User: How does a nanobody grip a surface where aromatic rings and prolines sit among charged side chains, partly on helices and partly on loops? The target is a DUF2185 domain-containing protein from the PVC group of bacteria.

Target sequence: MAIAPLKPDLPNPWPFDQPPNCAVFTTVHVMRQGKAITHIFHDEDDHGWQFHYPGAKTTSDLMIVALKEIYFHDPTVIEVADLLPGWKAVRSNVGAPWKREKNEPDSPQSTLSQS

Starting nanobody: DVQLQESGGGLVQAGGSLRLSCAASGSINSLFIMGWWRQAPGKEREFVARIIDEDSPFLADSVKGRFTISIDSAENTLALQMNRLKPEDTAVYYCFAVDTKPYWGQGTQVTVSS

Model: It has to cover the greasy patches without stranding charges or backbone polar groups away from water. All structures and binding changes here are computed, not measured. Numbering runs sequentially along each chain, not by an antibody scheme. Each mutant alters the binder and is compared with the working design, the best so far.

User: Binder I33, in CDR1, rests on the target's Y71 and F72. Is I to M at position 33 a gain-of-affinity substitution?

Model: No, predicted affinity falls, and the mutant has no reliable docking position. Flexible methionine may fit those rings less well than branched isoleucine.

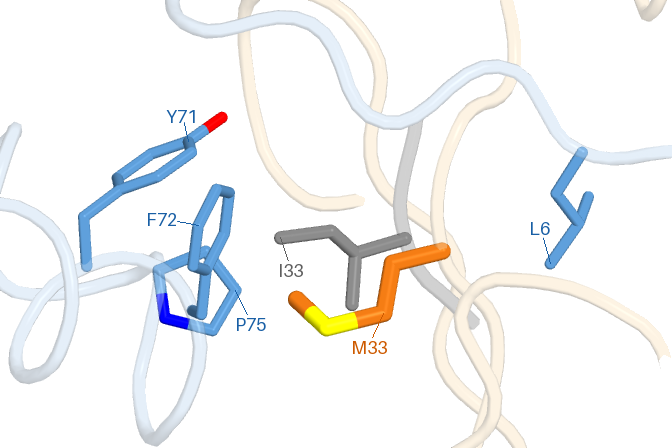
I to M at position 33 near target Y71 and F72, with the old side chain gray, the new one orange and target residues blue. Here and below, any dashes link polar atoms that lie close in one sampled model; the discussion ignores those that don't recur across predictions.

User: Binder L31 grazes target L6, K7 and P8, binder F32 grazes P8, and binder I52 sits against P8 and F72. Is the variant with L to M at 31, F to L at 32 and I to F at 52 the better binder?

Model: No, it is predicted worse, with an uncertain placement. All three stay hydrophobic, so shape may matter, but no single mutation can be blamed.

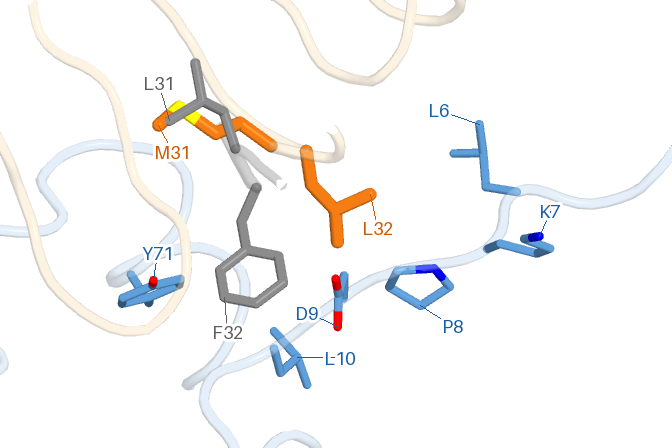
L to M at 31 and F to L at 32, with target L6 through L10 and Y71.

User: D53, in the binder's CDR2, has no lasting target contact. Which way does D to S at position 53 shift affinity?

Model: Downward, in the prediction. No dependable complex emerges, and the contacts don't explain why.

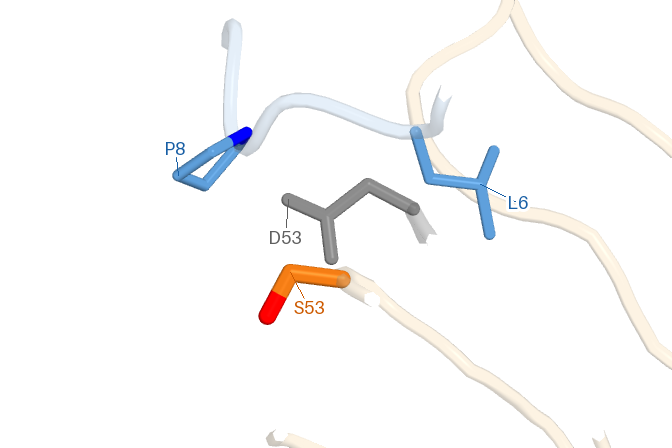
D to S at 53, with target L6 and P8.

User: Binder P102, in CDR3, lies against target T76. Does P to V at position 102, together with D to S at 53, strengthen the hold?

Model: No, modelled binding weakens and the docking is unresolved. Valine does not rescue the serine mutant.

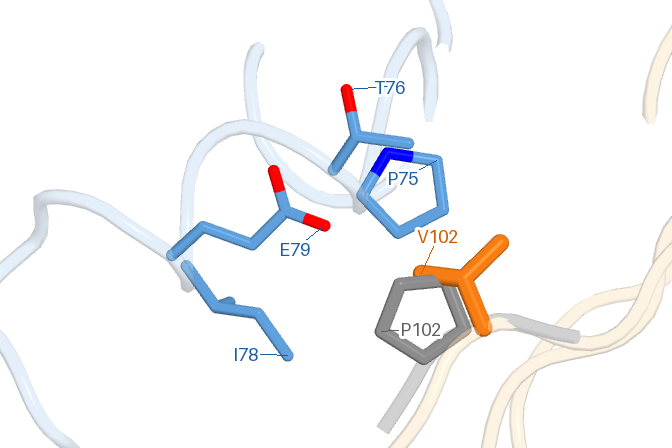
P to V at 102, with target P75, T76, I78 and E79.

User: Binder S56, in CDR2, makes no steady contact. What's the verdict on S to P at position 56?

Model: Unfavourable, with weaker predicted binding and no trustworthy pose. Proline restricts the backbone and might distort the loop.

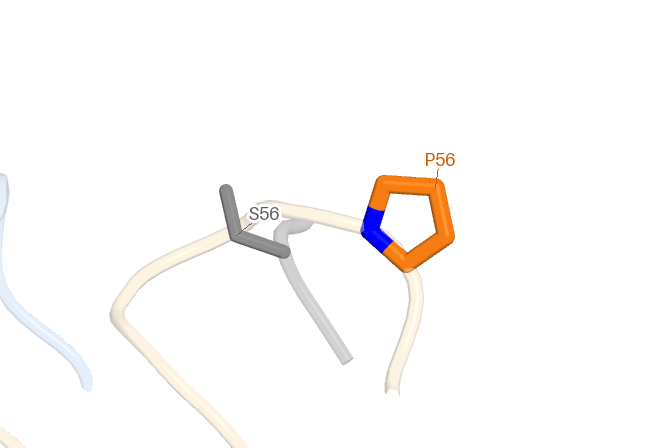
S to P at 56, with no target residue close enough to draw.

User: Binder V98 touches target Y71 and P75, while binder L31 brushes the target's N-terminal loop and P102 meets target T76. Choose one label for L to I at 31, V to K at 98 and P to H at 102: beneficial, detrimental or neutral.

Model: Detrimental, as computed, with no settled binding mode. A lysine charge in a hydrophobic contact is a plausible cost, though it isn't tested separately.

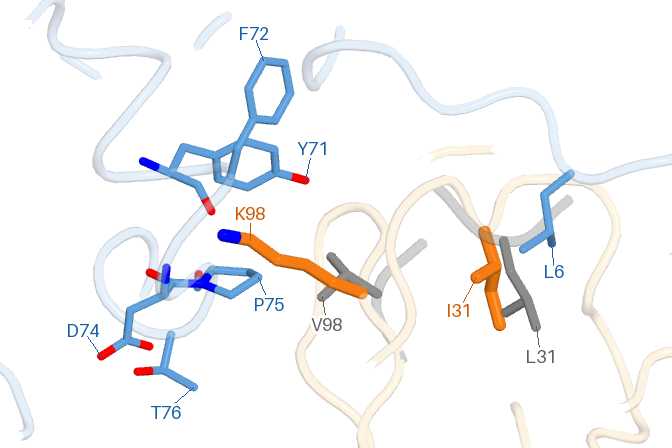
V to K at 98 and L to I at 31, laid onto the earlier design's pose, with target L6, Y71, F72 and P75.

User: Is P to V at position 102 alone, next to target T76, a gain-of-affinity substitution?

Model: No, it reduces predicted affinity, and the placement is unreliable. Losing proline's rigidity may be costly in this design.

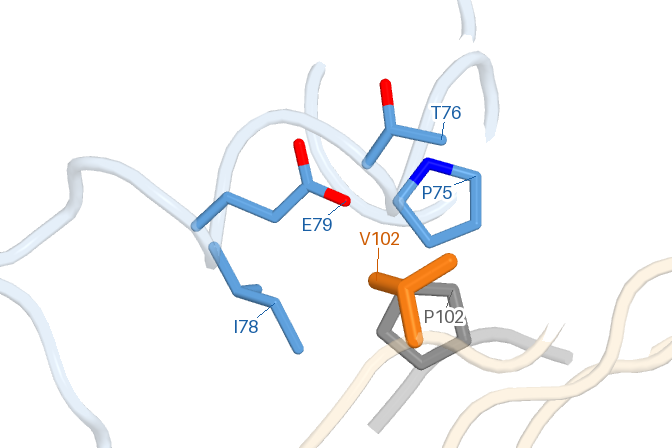
P to V at 102, near target P75 and T76.

User: Is the variant combining that mutation with S to P at the noncontacting position 56 the better binder?

Model: No, it is predicted worse and cannot be placed confidently. Each mutation loses alone, and neither compensates for the other.

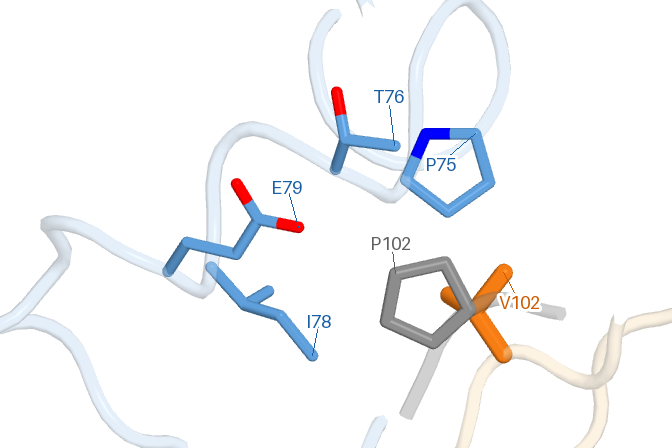
P to V at 102, alongside target P75, T76, I78 and E79.

User: Binder N29 and D53 lack steady contacts, and L31 only skims target L6 through P8. Which way do N to S at 29, L to F at 31 and D to S at 53 shift affinity?

Model: Upward; affinity likely rises, and this becomes the working design. Binder F31 forms a backbone-to-backbone hydrogen bond with target K7, S29 grazes target P5 through K7, and S53 still has no steady partner. Binder F32 now packs against target K7, L10 and P11, although binder R50 loses target H73 and I52 loses target P8. CDR1 seems to settle along the N-terminal loop, but the three mutations share the credit.

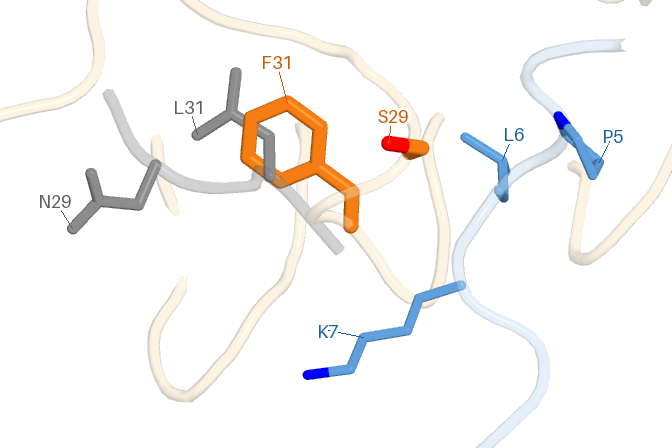
L to F at 31 and N to S at 29, with target P5, L6 and K7.

User: Binder F32 now lies on target K7, D9, L10 and P11, and K101 has no regular contact. Do F to Y at 32 and K to R at 101 strengthen the hold?

Model: Yes, predicted binding strengthens, and both are kept. Y32 retains that packing and adds a hydrogen bond to target K7. Binder R101 brushes target I78, while V98 loses target Y71. A ring with a polar tip plausibly suits this partly charged loop, though tyrosine's contribution isn't isolated.

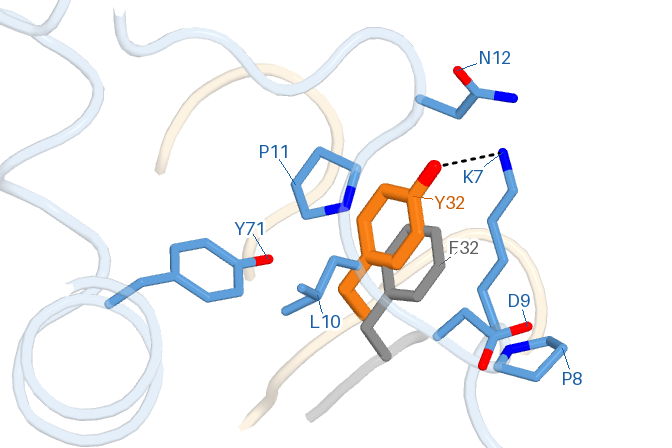
F to Y at 32, with target K7 through N12 and Y71.

User: Binder I52 leans on target F72. What's the verdict on I to V at position 52?

Model: Favourable: modelled binding improves, so valine stays, still touching F72. Binder R50 trades its hydrogen bond to that residue's backbone for a salt bridge with target E69. Binder F58 meets target H73, and Y32 loses its hydrogen bond to target K7. The smaller side chain may let its neighbours seat better.

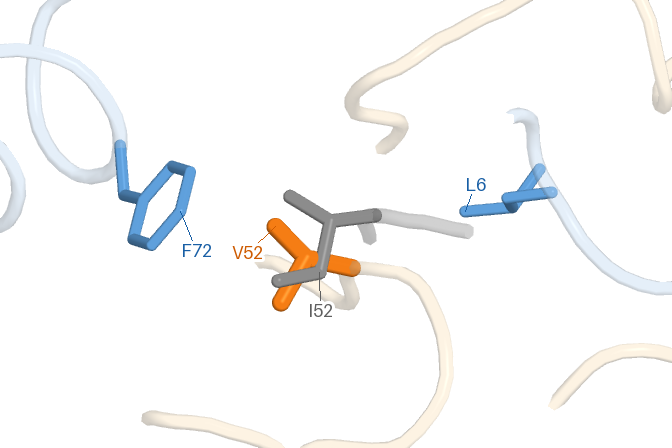
I to V at 52, with target L6 and F72.

User: In this working design, binder I33 contacts target Y71, F72 and P75. Choose a label for I to M at position 33.

Model: Detrimental, with a large predicted loss. Methionine keeps F72 and P75 but loses Y71, and a new contact between binder I71 and target P5 does not compensate. Methionine loses in both backgrounds, suggesting that this pocket prefers isoleucine's compact shape.

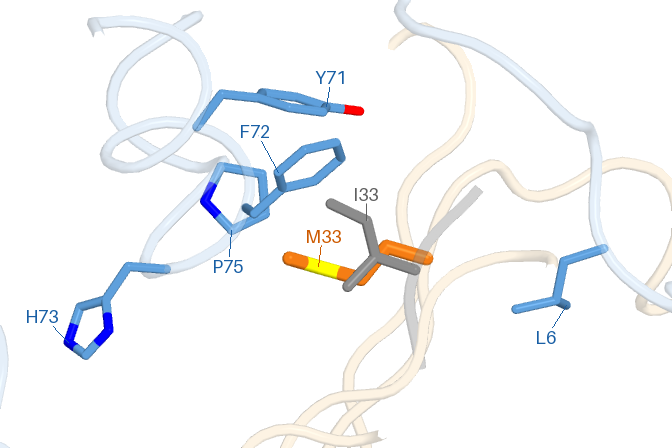
I to M at 33, with target L6, Y71, F72, H73 and P75.

User: Binder E54, in CDR2, has no stable target contact. Is E to G at position 54 a gain-of-affinity substitution?

Model: No, predicted affinity drops sharply. Glycine makes no steady contact either, while binder E44 gains target Y53 and P102 gains target E79. Those contacts don't explain the drop; glycine may loosen the loop.

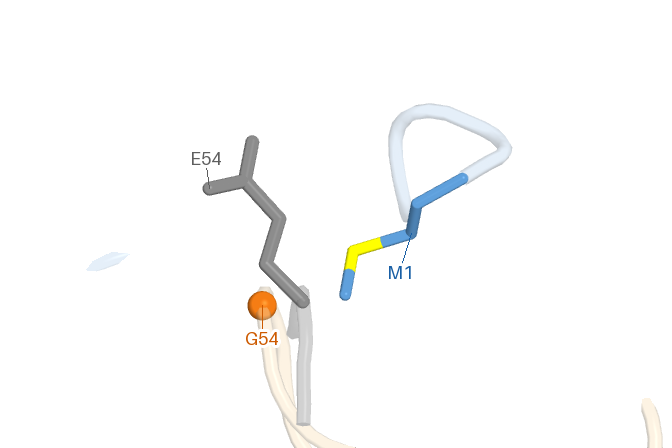
E to G at 54, with target M1.

User: Binder D55 sits near the like charge of target E69. Is the variant with D to E at position 55 the better binder?

Model: No, it is predicted worse. Glutamate reaches target F72 but remains near E69. Binder I71 gains target P5, and F58 loses target H73. The longer acid probably leaves the repulsion unrelieved while bringing charge against a ring.

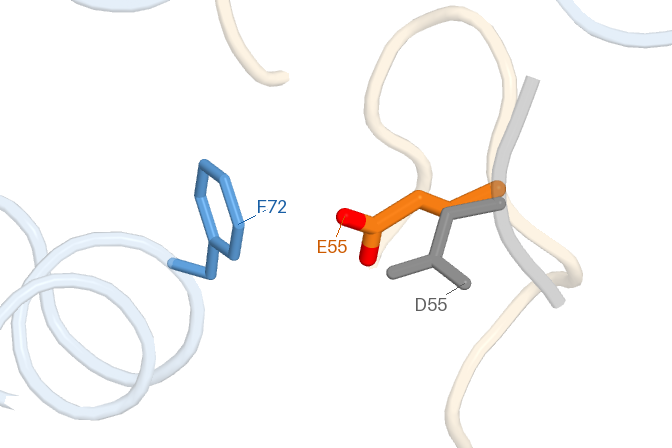
D to E at 55, with target F72.

User: Binder P102 still rests on target T76. Which way does P to V at position 102 shift affinity in this background?

Model: Upward, as modelled, and it joins the working design. Valine covers target P75 as well as T76, though binder F58 loses target H73. This mutation loses in the starting design, so its extra packing may pay only once the other loops are seated.

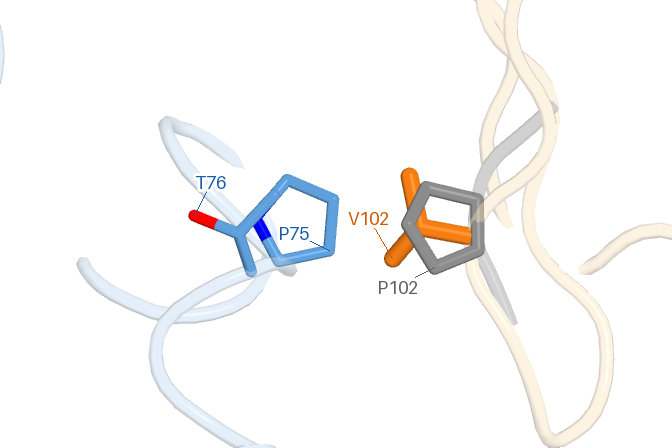
P to V at 102, with target P75 and T76.

User: Binder R50 pairs with target E69 and packs against F72. Binder V98 touches target Y71 and P75, and D99 grazes Y71. Do R to L at 50, V to L at 98 and D to E at 99 strengthen the hold?

Model: No, predicted binding is far weaker, with no credible pose. Leucine cannot form the salt bridge, and the two larger CDR3 residues may crowd Y71, but these causes can't be separated.

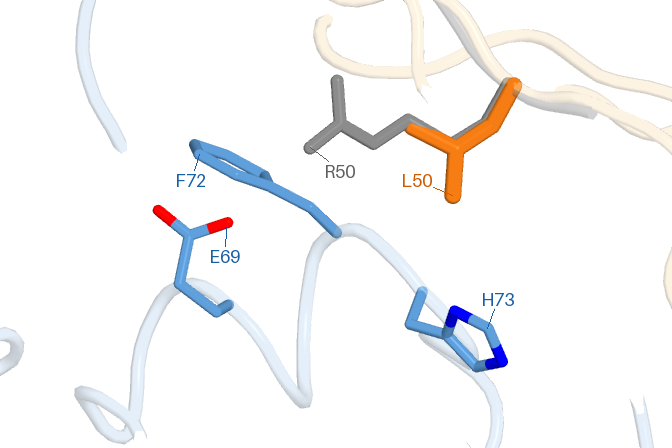
R to L at 50, laid onto the earlier design's pose, with target E69, F72 and H73.

User: What's the verdict on V to A at position 98, where valine meets target Y71 and P75?

Model: Favourable: computed binding improves, and alanine is carried forward. It keeps P75 and gives up Y71, which now takes a hydrogen bond from the backbone of binder D99. Binder D61 loses a salt bridge with target R32. Less bulk probably lets the CDR3 backbone approach the tyrosine.

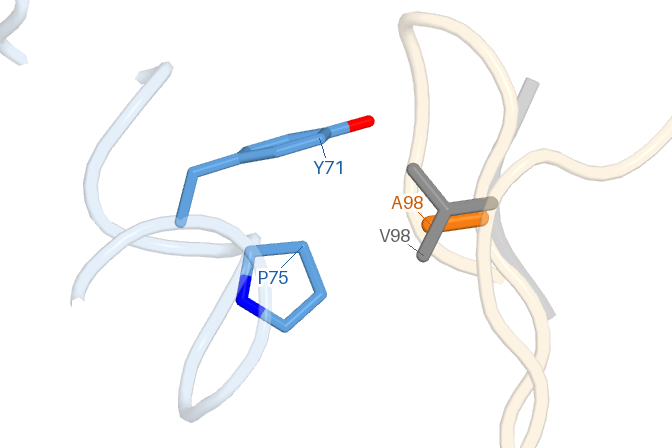
V to A at 98, with target Y71 and P75.

User: Binder S56 has no steady contact, and V102 covers target P75 and T76. Choose a label for S to T at 56 with V to P at 102.

Model: Neutral in the prediction, so the working design stands. T56 finds no partner, P102 keeps only target T76, and binder D61 regains its salt bridge with target R32. These changes may offset each other, so valine's advantage looks conditional.

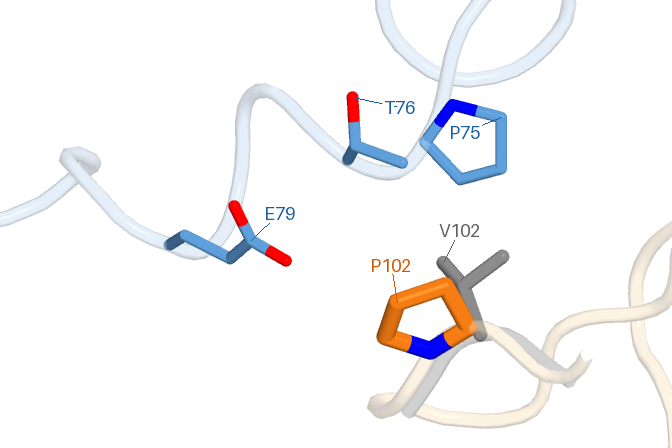
V to P at 102, with target P75, T76 and E79.

User: Which design comes out best, and what does this target want?

Model: The best carries S29, F31, Y32, V52, S53, A98, R101 and V102. It is predicted to bind far better than the start, with a confidently modelled interface.

Final sequence: DVQLQESGGGLVQAGGSLRLSCAASGSISSFYIMGWWRQAPGKEREFVARIVSEDSPFLADSVKGRFTISIDSAENTLALQMNRLKPEDTAVYYCFAADTRVYWGQGTQVTVSS

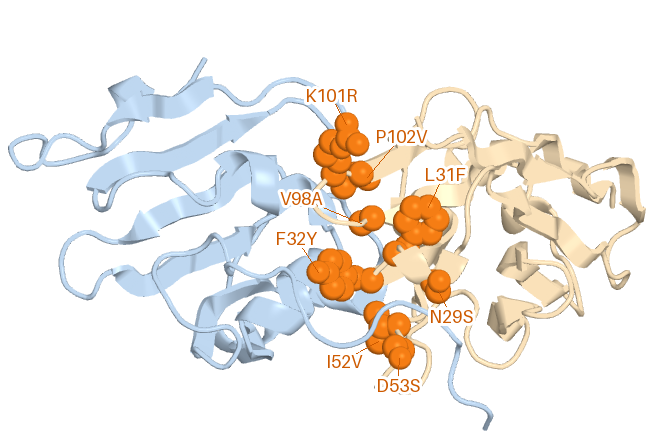
The final complex, with the target pale blue, the binder pale orange and side chains that differ from the start as orange spheres.

The predictions favor compact hydrophobic residues around the target's Y71, F72 and P75: isoleucine at binder position 33, valine at 52, alanine at 98 and, depending on context, valine at 102. Arginine at 50 complements target E69. Framework residues extend the surface, with binder W37 on target A36, D74 and V94, and binder F47 and D61 bonding to the backbones of target G34 and R32.

Along the target's N-terminal loop, the favored design lays an aromatic ring at 32 across K7, D9, L10 and P11. Binder S29 and F31 pair with the backbone of target K7, and binder S53 ends up hydrogen-bonded to the backbone of target L6.

The predictions argue against methionine at 33, glycine at 54, glutamate at 55 and, in the starting design, proline at 56. Extra bulk at 52 or 98 and loss of arginine at 50 are also suspect, though those appear only in combined mutants.